The target is profilin, from Archosauria.

Target sequence: QPVEIDMIVGKDREGFFTNGLTLGAKKCSVIRDSLYVDGDCTMDIRTKSQGGEPTYNVAVGRAGRVLVFVMGKEGVHGGGLNKKAYSMAKYLRDSGF

Starting minibinder sequence: QTFEPFDLRRAAAEGPGLLALDPDGFRWEVEAVERDAAGRLVVTFRNVDPDDPEASFIRIILL

All structures and binding outcomes here were predicted by computation, and none was measured in an experiment.

The first design carried the binder substitution I60Y, whose predicted effect was weaker binding. In the binder's fourth strand, I60 lay against the target's V66, V68 and L92. Tyrosine reached the same residues, but contacts shifted elsewhere, and the binder's L62 lost the target's F97. The ring may have been too bulky for this hydrophobic patch.

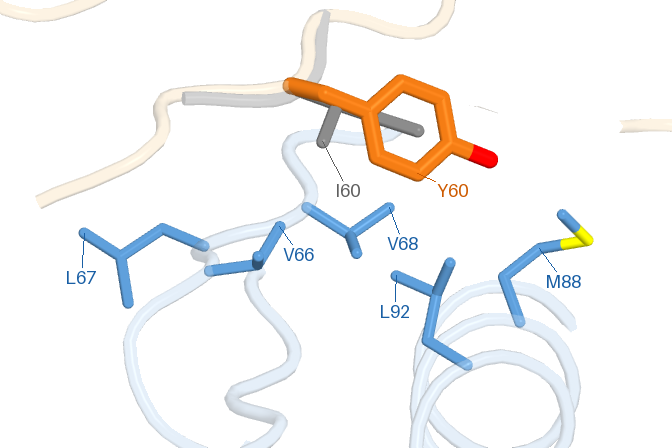
I60Y beside the target's V66, V68 and L92, with the old side chain gray, the new one orange and target residues blue. Throughout, dashed lines are the polar contacts of just the one model drawn; a bond that most other predictions lack is treated as absent in the text.

After I60V, the interface was plausibly as stable as in the starting design, which remained the best design so far. Valine kept the target's V66 but gave up V68 and L92. A smaller branched, nonpolar side chain apparently sufficed here.

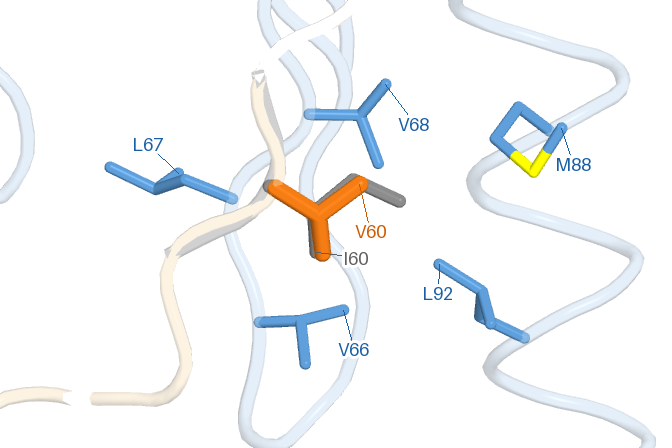
I60V beside the target's V66, V68 and L92.

Together, A37K, S56L and R59L decreased the binder's predicted affinity. Loop position 37 still touched the target's P2. In the fourth strand, L56 gave up serine's additional hydrogen bond to the target's M71 backbone and leaned on K73, while L59 added packing against the target's F69. The lost hydrogen bond may have mattered, but no substitution could be blamed individually.

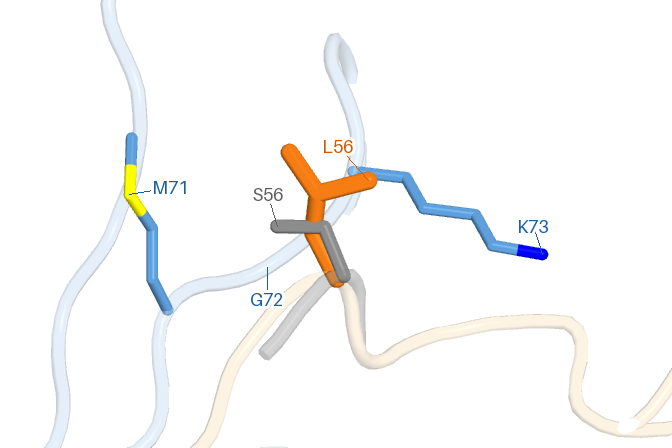
S56L beside the target's M71, G72 and K73.

The expected effect of L8V, in the binder's first helix, was to weaken binding. Leucine had rested on the target's F97, whereas the shorter valine only grazed F97 and L92. The binder's I60 and L63 also lost the target's V66, suggesting that leucine's reach supported the neighboring packing.

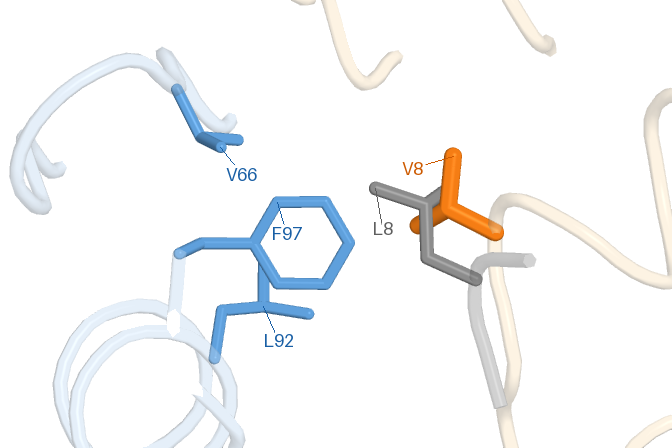
L8V beside the target's V66, L92 and F97.

With R9M, E54W and R59E, the interface was plausibly no more or less stable, and none was kept. M9 retained the target's F97 while removing a positive charge near its R65. W54 added contact with the target's K84, and positions 54 and 59 kept their backbone hydrogen bonds. The effects may have been small or may have cancelled.

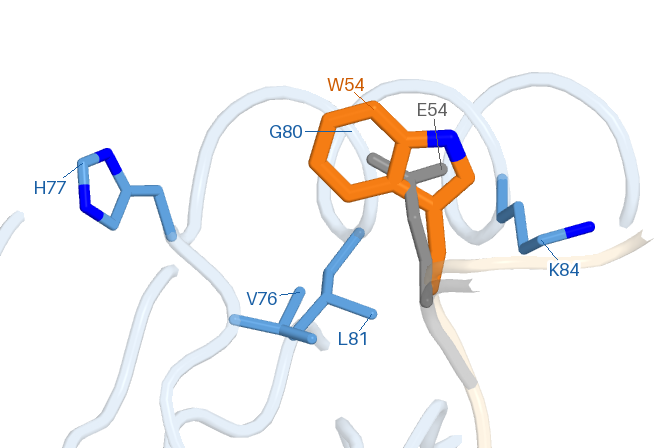
E54W beside the target's V76, G80 and K84.

Combining F26D, A38M and A55Y increased predicted affinity, making this the best design so far. In the binder's second strand, F26 had hardly reached the target's K84, but aspartate formed a salt bridge with it. In the loops, M38 kept alanine's contact with the target's P2, and Y55 extended from the target's K84 onto V70 and L81. The binder's D24 gained bonds to the target's K84 and S87, while D52 lost its bridge to K84. Charge pairing and fuller packing could both have helped, but their shares were not separated.

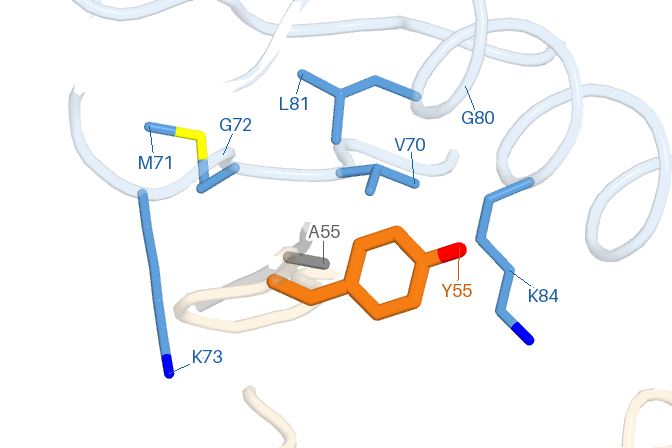
A55Y beside the target's V70, L81 and K84.

On this new background, the predicted effect of F6L, R40Y and I60N was much weaker binding. L6 preserved the loop's contacts with the target's M88 and Y91. In the third strand, Y40 still met the target's I5 but lost arginine's salt bridge to its D6. Polar N60 only skimmed the hydrophobic patch that isoleucine had covered. Either loss could have been costly, and F6L could not be cleared.

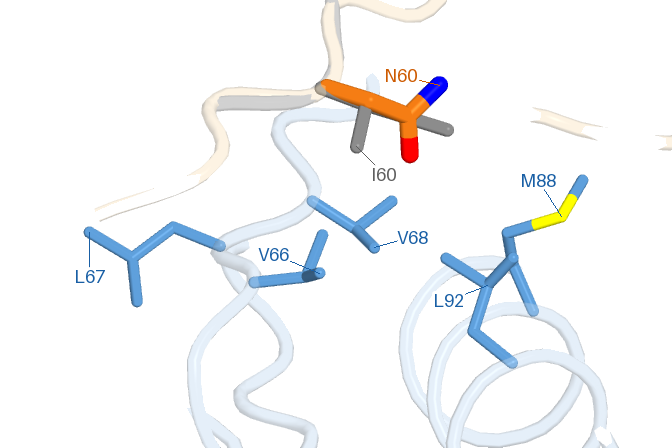
I60N beside the target's V66, V68 and L92.

The interface after R9N was plausibly about as stable as before, so arginine stayed. This helix residue had lain against the target's F97 but close to the like-charged R65. Asparagine removed the repulsion and most of the packing, perhaps an even trade.

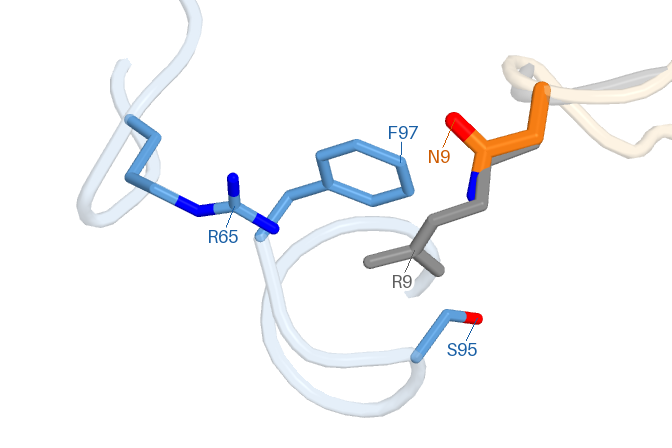
R9N beside the target's R65 and F97.

At the binder's C-terminus, L63D lowered predicted affinity. Leucine had packed against the target's R65 and V66. Aspartate still hydrogen-bonded to R65 but lost that packing, and the binder's I60 also lost V66. Nonpolar contact seemed more useful here than a negative charge near the arginine.

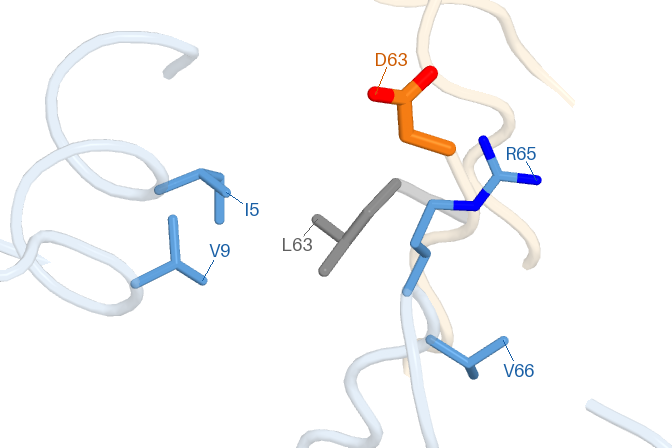
L63D beside the target's R65 and V66.

L62T was expected to leave binding neither stronger nor weaker, and was not adopted. At the end of the fourth strand, leucine had touched the target's R65, V66 and F97, while threonine kept only V66. The binder's L63 picked up the target's V9, which may have compensated.

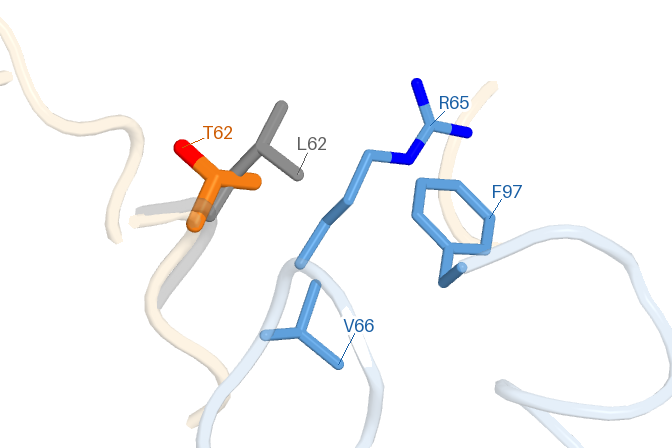
L62T beside the target's R65, V66 and F97.

After I58L, R59V and L63R, the interface was plausibly less stable. L58 sat only loosely against the target's V70, where isoleucine had packed, and V59 kept the backbone bond to the target's F69. R63 lost the target's V66 and brought a positive charge beside its R65. This echoed L63D, although the accompanying substitutions left the cause uncertain.

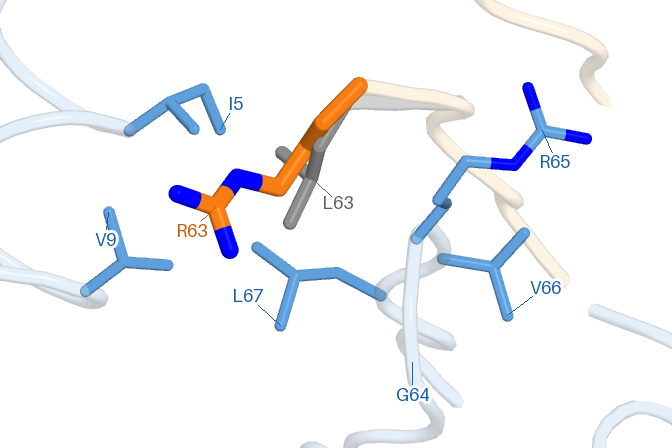
L63R beside the target's R65 and V66.

Within the binder, E54G raised predicted affinity and joined F26D, A38M and A55Y in the best design so far. Glutamate's only remaining contact had been a backbone hydrogen bond to the target's K73, which glycine kept. The binder's D52 exchanged its own backbone bond to K73 for packing and a salt bridge, and I58 gained the target's K84. Glycine's flexibility may have let the loop settle more favorably.

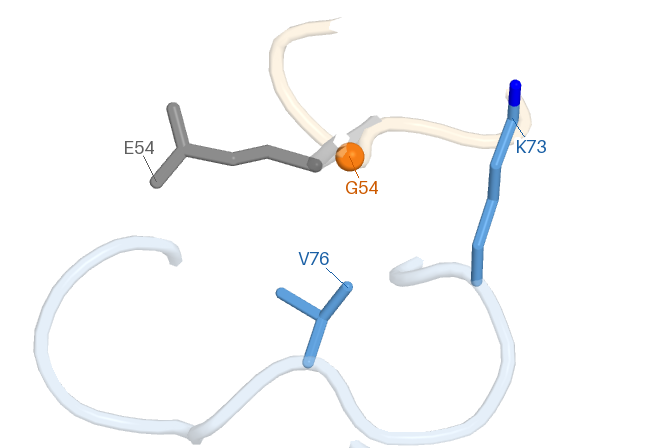
E54G beside the target's K73 and V76.

The computed effect of W28Y, in the second strand, was weaker binding. Tryptophan had only brushed the target's K84, whereas tyrosine hydrogen-bonded to it and packed against M88. However, the binder's S56 lost its backbone pairing and packing with the target's M71, and D52 stopped packing on K73. The local gains apparently came at the expense of the strand pairing.

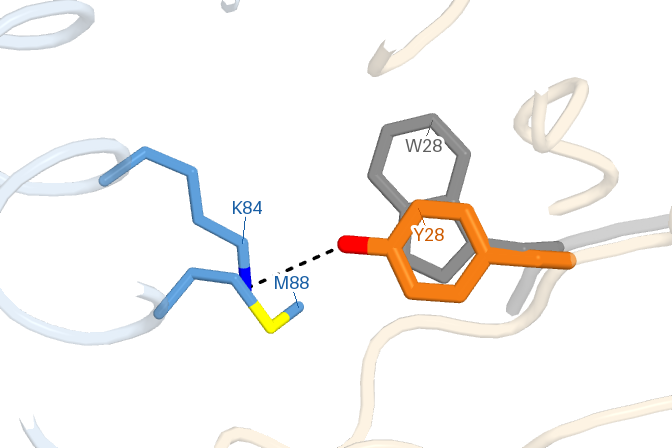
W28Y beside the target's K84 and M88.

With S56G, the interface was plausibly less stable. Glycine kept the backbone bond to the target's M71 but lost serine's packing against it. Glycine also tends to destabilize strands, so flexibility that seemed welcome in the adjoining loop may have been a liability here.

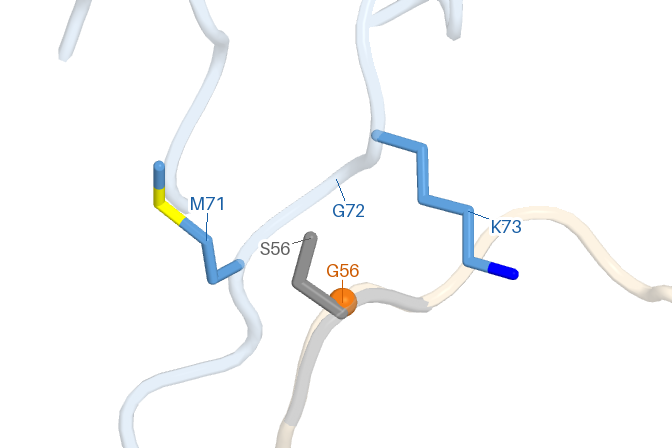
S56G beside the target's M71, G72 and K73.

The Y55W change reduced the binder's expected affinity. Both rings contacted the target's V70, L81 and K84, so their own contacts did not explain the difference. The larger ring may have nudged the binder's S56, which shifted its packing from the target's M71 to K73.

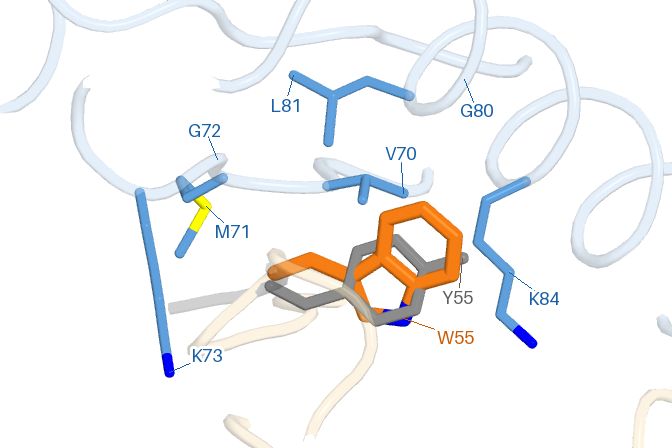
Y55W beside the target's V70, L81 and K84.

D22E, in the first strand, was predicted to weaken binding. Glutamate kept aspartate's salt bridge to the target's K84 and its contact with M88, but the binder's D24 lost its hydrogen bond to the target's S87. The extra methylene may have disturbed the neighboring acidic residues.

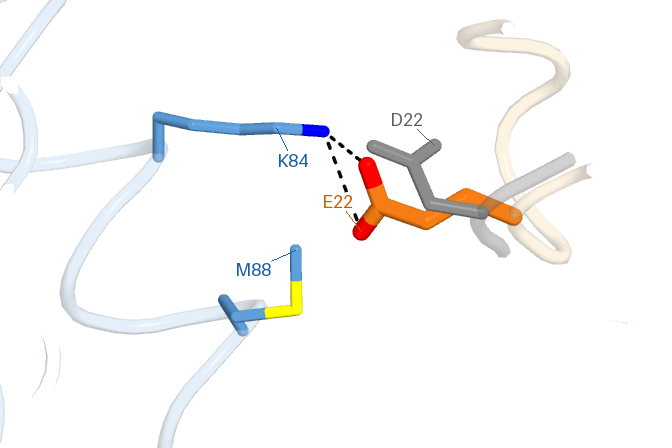
D22E beside the target's K84 and M88.

The best design overall carried F26D, A38M, E54G and A55Y. It was predicted to bind far better than the starting design, with a confidently modelled interface.

Final sequence: QTFEPFDLRRAAAEGPGLLALDPDGDRWEVEAVERDAMGRLVVTFRNVDPDDPGYSFIRIILL

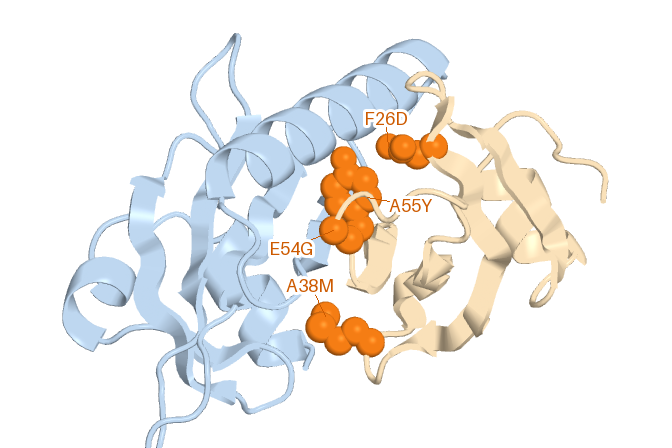
The whole final complex, with the target pale blue, the binder pale orange and side chains that differ from the start as orange spheres.

Against this profilin, the predictions favor a binder whose residues 54 to 63 pair backbone to backbone with the target's R65, L67, F69, M71 and K73. Along that stretch, they favor glycine at 54, tyrosine rather than tryptophan at 55, serine at 56, isoleucine or valine at 60 and leucine at 63. Binder L8 covers the target's F97, and binder F6 meets M88 and Y91, although F6 was never varied alone. Positions 9 and 62 appeared more forgiving.

Around this packing, the predictions favor complementary charges: binder aspartates at 22, 24 and 26 for the target's K84, D52 for its K73, and probably R40 for its D6. They disfavor shortening binder L8, lengthening D22, placing a bulky ring or probably a polar residue at 60, charging position 63, and gaining contacts, as W28Y did, at the cost of the strand pairing.